# Shaping a nanobody against an archaeal DUF424 protein

A phenylalanine in a helix of the target, a DUF424 domain-containing protein from unclassified Theionarchaea, lay beside strands rich in aliphatic side chains. The starting binder, a 122-residue nanobody, reached this surface with all three of its CDR loops.

Target sequence: MDIYVRTIKTATEVLVAACDADLLGKTFEENDLTLEVKSDFYGGDCIALQACDHLFTEATILNLVGEKVVRKAVELGLVNPQNILKIGATVHAQMVRL

Starting design: EVQLQASGGGFVQPGGSLRLSCAASGADELLDAMGWFRQAPGKEREFVSAISTGGVTIHYYADSVKGRFTISRDNSKNTVYLQMNSLRAEDTATYYCAWGYVAHLRDRYLYWGQGTQVTVSS

Folding the sequences together gives this model.
């Protein structure tokens, strides 16, 4: 069990929020930014990182916290490495299909 | 069903202040952006300010309001405030609150309030 993934589908969007499993419930701070890995937002199904490719690829909006989920999204071509936010000991990235 | 109620508008002299409130009810799934837009008669609706609160708390402001307006969110995360200081005549507009996915992208806001009128009279 490597990551948490939550998916919400609407008529026009597929929202996927995911985090590395060991980060759920933690808070990271740097300067005036605060990253809270909220269970209400990121807490979903616990899956192996290797099982996430289809879920990430289908997303129209991704919201990711953690080196594992962010690296996977970069490998899949979903996240531009230049848009990764570093905050404390973790990373955050979003992808939005326009 | 998500419903948004905007309030706090009114009539104010230039240089004055107002505080807008937007209360949300209903589903709050992965909607992590709450924002304010405004529309003056004969103009397109334009972005004013937004707060992203999903994974990271980030405050966004249009250039025209930076330093004068402050966006904030209460502990319940269902109410967003826009403190508007040093108001100018060009701030006159109907102010709409919205709830959506990405704080600075207008087409990513799904739910919109009815609006509250702000009038700054010179």
């Amino acid at each position: 069990m490597d990551i948490y993934v939550r998916t919400i589908k609407t008529a026009t969007e597929v929202l996927v929020a995911a985090c590395d499993a060991d980060l759920l419930g933690k808070t990271f701070e740097e300067n005036d930014l605060t990253l809270e890995v909220k269970s209400d937002f990121y807490g979903g199904d616990c899956i192996a990182l290797q099982a996430c490719d289809h879920l990430f690829t289908e997303a129209t909006i991704l919201n990711l916290v953690g080196e594992k989920v962010v690296r996977k999204a970069v490998e899949l071509g979903l996240v531009n490495p230049q848009n990764i936010l570093k905050i404390g000991a973790t990373v955050h990235a979003q992808m939005v299909r326009l | 069903e998500v419903q948004l109620q905007a309030s706090g508008g009114g009539f104010v002299q230039p240089g004055g202040s107002l505080r807008l409130s937007c209360a949300a009810s209903g589903a709050d799934e992965l909607l992590d952006a709450m924002g304010w837009f405004r529309q003056a008669p004969g103009k397109e609706r334009e972005f004013v300010s937004a707060i992203s609160t999903g994974g990271v708390t980030i405050h966004y402001y249009a250039d025209s309001v930076k330093g004068r307006f402050t966006i904030s969110r209460d502990n319940s995360k269902n109410t967003v405030y826009l403190q508007m200081n040093s108001l100018r005549a060009e701030d006159t507009a109907t102010y709409y609150c919205a709830w959506g996915y990405v704080a600075h992208l207008r087409d990513r806001y799904l739910y919109w309030g009815q609006g509250t009128q702000v009038t700054v009279s010179s």

All structures and outcomes described here were computed, and none was measured. Residues are numbered sequentially along each chain, not by an antibody scheme. Each step altered the running best, initially the starting design, and changes were carried forward only when predicted binding improved.

## Step 1: G55→K

The binder's G55, in CDR2, made a backbone-to-backbone hydrogen bond with target E36. As for G55→K, the binder ended up with worse predicted binding. No reliable pose emerged. Lysine retains the backbone groups needed for that bond, so the difficulty may have been room or loop geometry.

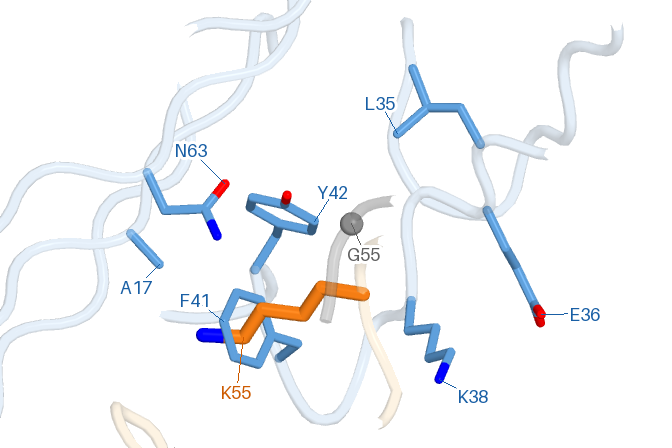
G55→K laid onto the earlier pose near target E36, K38 and F41, with the old residue gray, the new orange and the target's residues blue. These views use one predicted model apiece and draw its polar contacts as dashes; some don't hold up in repeat predictions, and the text doesn't count them.

## Step 2: I58→W

Further along CDR2, I58 only grazed target L33. With I58→W, predicted binding weakened. The variant could not be placed with confidence, perhaps because the large indole ring did not fit at the rim of the interface.

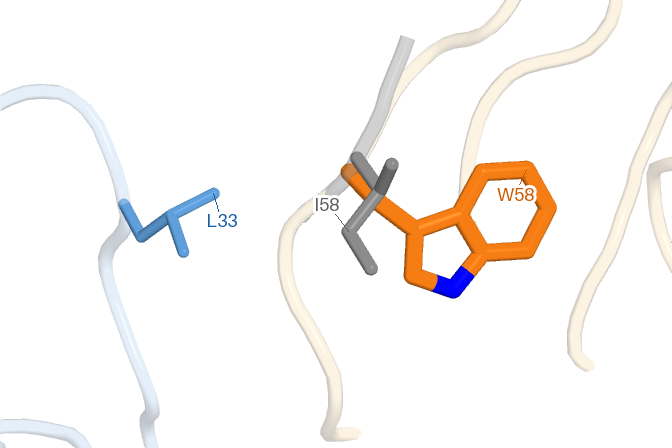
I58→W laid onto the earlier pose beside target L33.

## Step 3: G55→S and V102→D

The binder's G55 bonded to the backbone of target E36, while V102, in CDR3, packed against target V96. Once both changes were made, binding was expected to decrease relative to the running best. The pose was uncertain. Serine may have constrained the loop, or aspartate may have put a charge against a nonpolar surface.

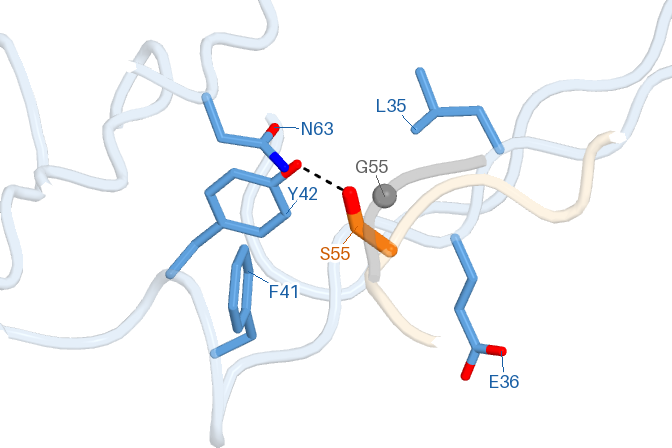
G55→S near target L35, E36 and F41.

## Step 4: V56→S and I58→L

In CDR2, V56 rested on target L35 and H92, and I58 brushed target L33. For this pair, the binder ended up binding worse in the prediction. No dependable pose was found. Serine offers less nonpolar surface than valine, a plausible cost, although the leucine could also have contributed.

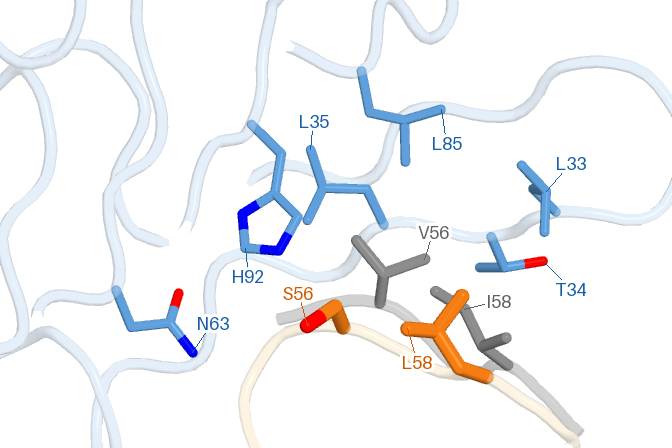
V56→S and I58→L laid onto the earlier pose near target L33, L35 and H92.

## Step 5: L30→F and R108→I

L30, in CDR1, packed against target I8, L15 and F41. R108, in CDR3, formed a salt bridge with target E13, touched V96 and hydrogen-bonded to the backbone of R97. With both replaced, modelled binding weakened. The variant had no convincing placement. Isoleucine cannot supply arginine's polar bonds, and phenylalanine may have crowded the leucine's seat.

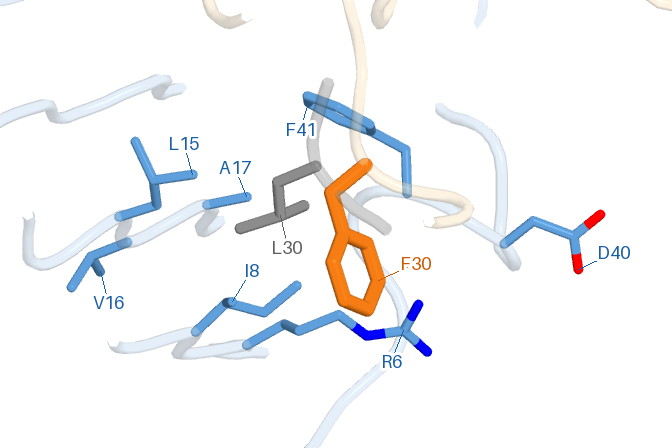
L30→F laid onto the earlier pose near target I8, L15 and F41.

## Step 6: E29→S and L30→M

The binder's E29 lightly touched target F41, and L30 lay against target I8, L15 and F41. Once these changes were made, binding was expected to stay about level with the running best, so neither was kept. S29 packed against target D40 and hydrogen-bonded to its backbone. M30 retained the leucine's partners and reached target R6 and A17, suggesting that a flexible nonpolar chain could fit here.

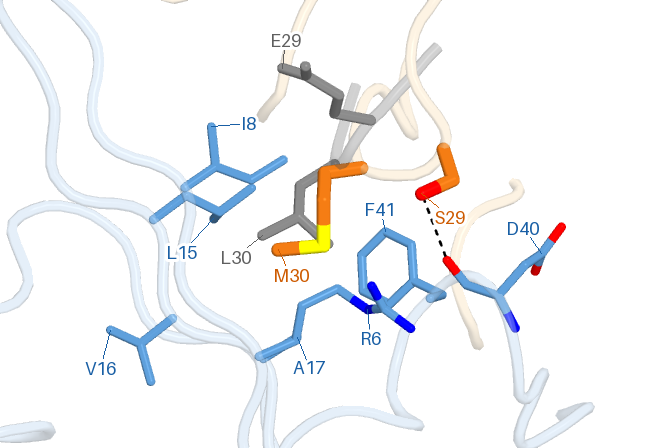
E29→S and L30→M near target R6, L15, D40 and F41.

## Step 7: L30→Y and G55→W

These changes put aromatic rings in place of the binder's L30, which contacted target I8, L15 and F41, and G55, which bonded to target E36. The binder ended up with poorer predicted binding. Its position on the target was unresolved, and either ring might have been too bulky.

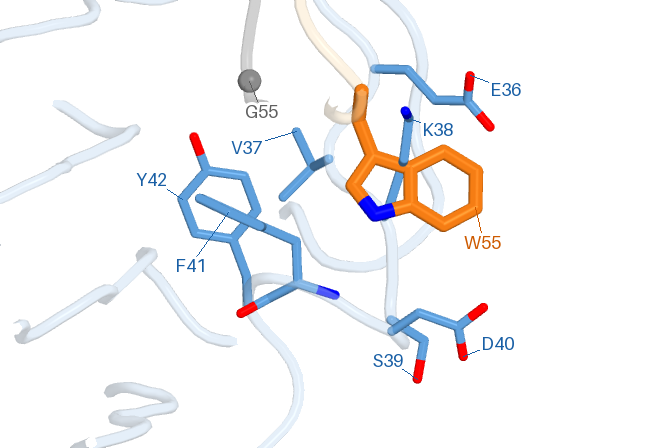
G55→W laid onto the earlier pose near target E36, K38 and F41.

## Step 8: G55→N

Asparagine, which often substitutes for glycine in turns, replaced the binder residue paired with the backbone of target E36. With G55→N, predicted binding weakened. No trustworthy pose resulted. Together with the lysine result, this suggested that the position left little room for a side chain.

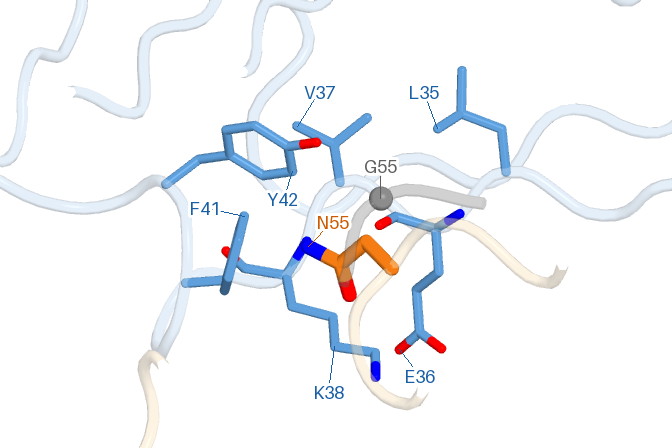
G55→N laid onto the earlier pose near target E36, K38 and Y42.

## Step 9: Y101→R

Y101, in CDR3, packed against target E13, L15 and I61. Once arginine took its place, binding was expected to fall below that of the running best. The model gave no firm pose. Any attraction to target E13 apparently failed to make up for losing a flat ring against the aliphatic residues.

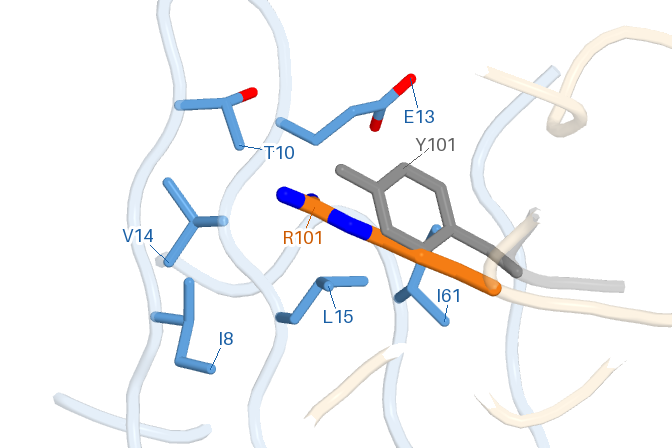
Y101→R laid onto the earlier pose near target E13, L15 and I61.

## Step 10: Y101→M

Methionine next replaced the binder's tyrosine against target E13, L15 and I61. As for Y101→M, the binder ended up binding worse in the model. Its placement was again doubtful. Nonpolar character alone seemed insufficient, so the tyrosine's shape or hydroxyl probably mattered.

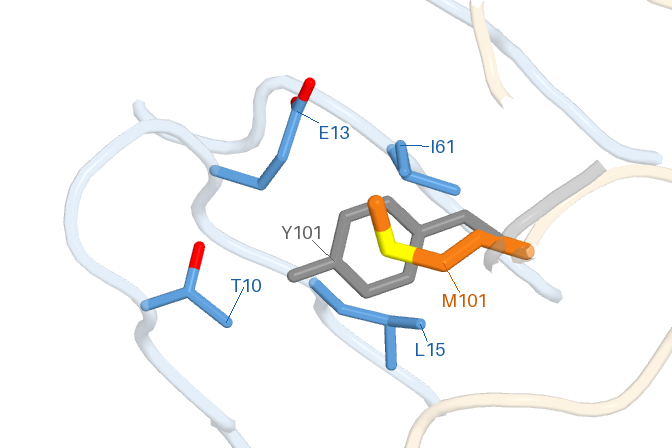
Y101→M near target T10, E13, L15 and I61.

## Step 11: S52→T

S52, in CDR2, had no persistent contact with the target. With S52→T, predicted binding improved, and this variant became the running best. T52 also stayed clear of the target. Elsewhere, the binder's L30 gained packing against target R6, while R108 lost its packing against target V96. These shifts did not clearly explain the gain; the added methyl may have steadied the loop.

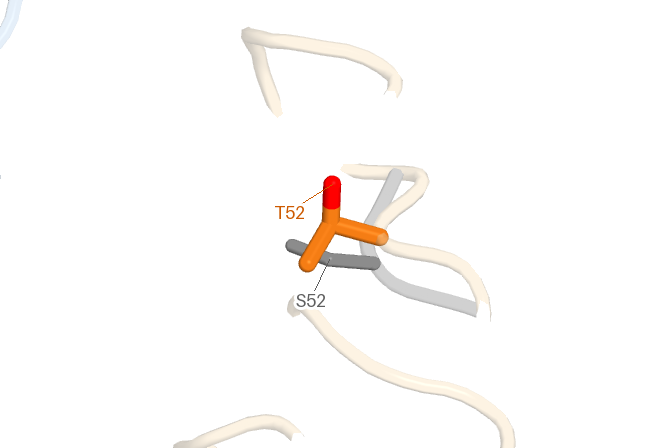
S52→T, with no target residue close enough to be drawn.

## Step 12: D32→F and Y101→W

In the new running best, D32 of CDR1 lay against target F41, and Y101 against target L15 and I61. Once both changes were made, binding was expected to decrease. No credible pose was obtained. Both replacements were larger, so crowding was plausible, but their effects could not be separated.

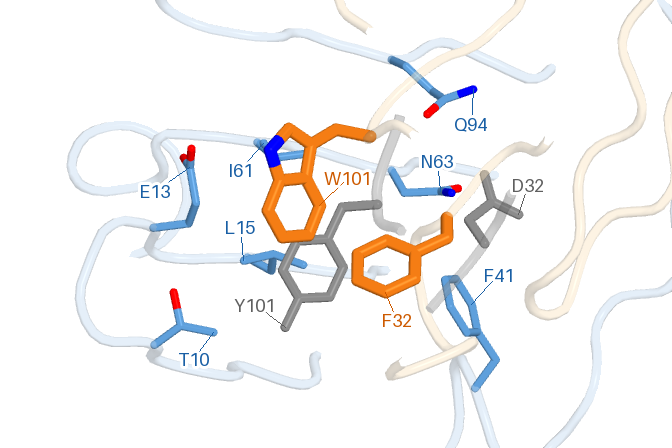
D32→F and Y101→W near target L15, F41, I61 and N63.

## Step 13: L30→I

The binder's L30 now packed against target R6, I8, L15 and F41. As for L30→I, the binder ended up with weaker predicted binding. I30 kept only target I8, although the binder's R108 regained target V96. Isoleucine branches closer to the backbone than leucine and probably could not reach as far into the patch.

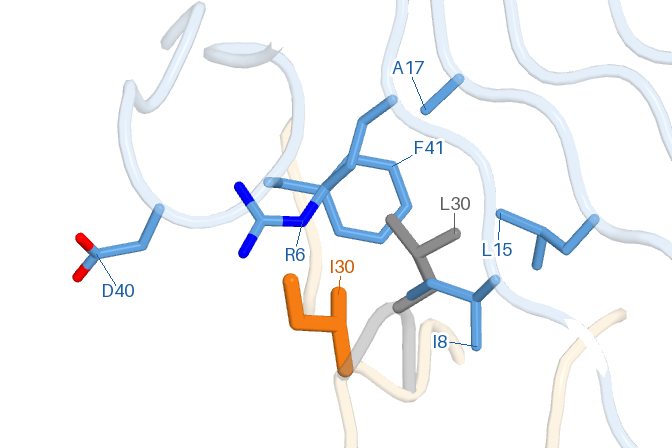
L30→I near target R6, I8, L15 and F41.

## Step 14: V56→H

The binder's V56 sat against target L35, I87 and H92. With V56→H, predicted binding weakened sharply. The variant lacked a reliable pose. A flat, polar imidazole was probably a poor match for this largely aliphatic pocket.

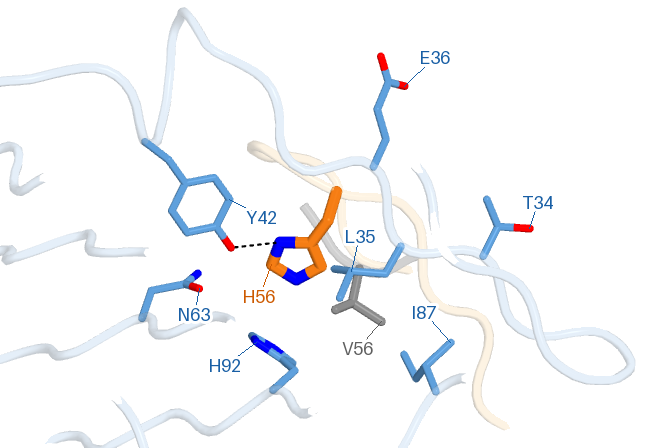
V56→H near target L35, I87 and H92.

## Step 15: L30→K

Lysine replaced the binder's leucine against target R6, I8, L15 and F41. Once this change was made, binding was expected to drop far below that of the running best. No pose could be trusted. Lysine is flexible like methionine, but its positive charge would have faced a nonpolar patch bordered by target R6.

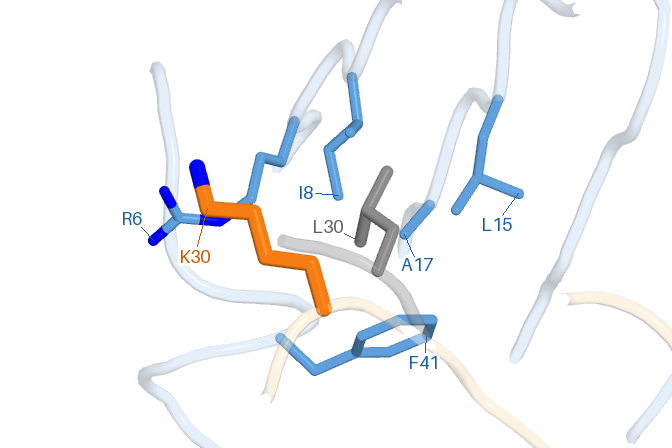
L30→K near target R6, I8, L15 and F41.

## Step 16: V56→I and H104→L

The binder's V56 contacted target L35, I87 and H92, whereas H104, in CDR3, had no lasting target contact. For this pair, the binder ended up with far better predicted binding, and the variant became the running best. I56 kept the valine's partners, L104 made no steady contact, and the binder's L30 gained target A17. Isoleucine may have filled the pocket more fully, or leucine may have settled CDR3; neither was tested alone.

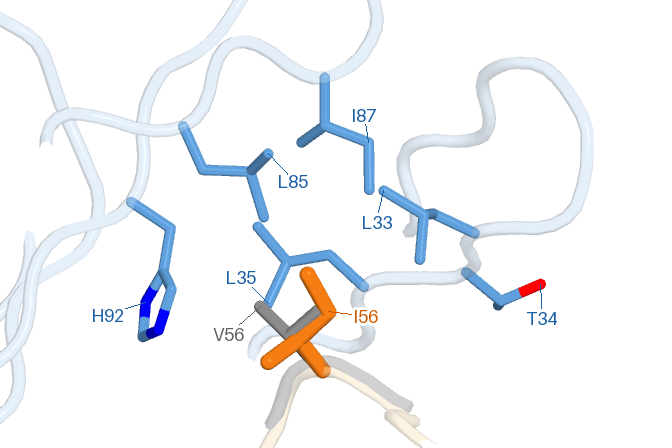
V56→I near target L35, I87 and H92.

## Step 17: I56→S and A103→P

The binder's I56 packed against target L35, I87 and H92, while A103, in CDR3, made no regular contact. With both changes, predicted binding weakened greatly. S56 kept only target L35, and P103 just brushed target Q94. The binder's L30 lost target A17, and T53 lost its backbone hydrogen bond to target K38.

New hydrogen bonds from binder D32 to target N63 and Q94, and packing of binder I58 against target L85, did not compensate. An underfilled pocket would agree with step 4, though proline may also have distorted CDR3.

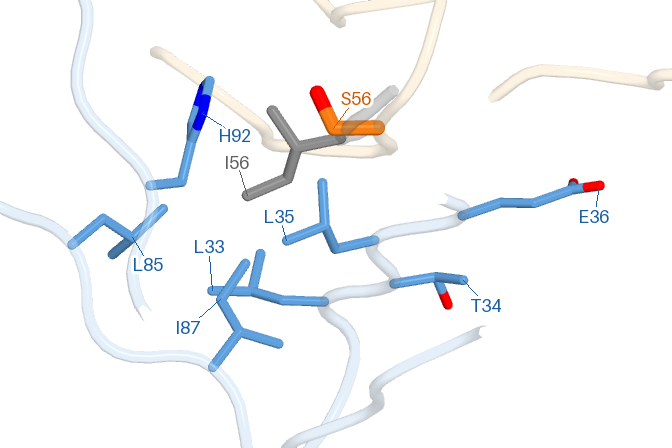
I56→S near target L35, I87 and H92.

## The resulting design

The best design overall came from step 16 and carried S52→T, V56→I and H104→L. It was predicted to bind far better than the start, with moderate confidence in the modelled interface.

Final design: EVQLQASGGGFVQPGGSLRLSCAASGADELLDAMGWFRQAPGKEREFVSAITTGGITIHYYADSVKGRFTISRDNSKNTVYLQMNSLRAEDTATYYCAWGYVALLRDRYLYWGQGTQVTVSS

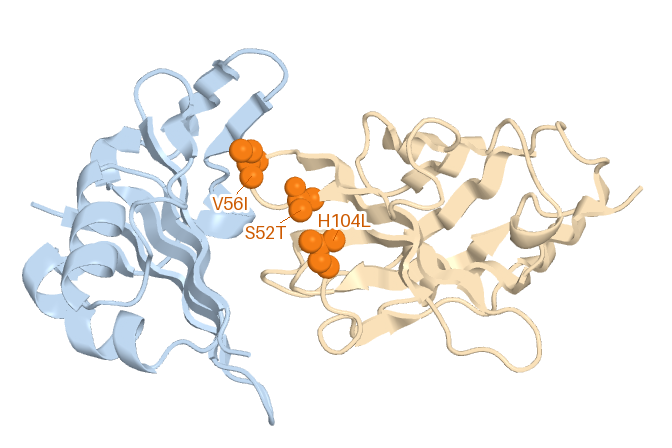
The whole final complex, with the target pale blue, the binder pale orange and the side chains that differ from the start as orange spheres.

## What the target wants from a binder

The predictions favored aliphatic side chains at two seats. At binder position 30, leucine fitted target R6, I8, L15, A17 and F41, and methionine was tolerated alongside E29→S. At position 56, valine or isoleucine suited target L35, I87 and H92, with isoleucine in the best design. Nearby, G55 and T57 paired with the backbone of target E36 and T34, and every variant that replaced G55 fared worse.

In CDR3, the predictions favored tyrosine at 101 against target L15 and I61. The best design also retained V102 against target I61 and V96, and R108 bonded to target E13 and the backbone of R97, though neither was changed alone. Its other salt bridges joined binder E29 to target R6 and binder K77 to target E36. Threonine at 52 helped without touching the target.

The predictions argued against a side chain at binder position 55, lysine or isoleucine at 30, polar residues at 56, tryptophan at 58, and arginine or methionine at 101. Aromatic rings at 30 and 32 also looked unpromising, but were tried only alongside other changes.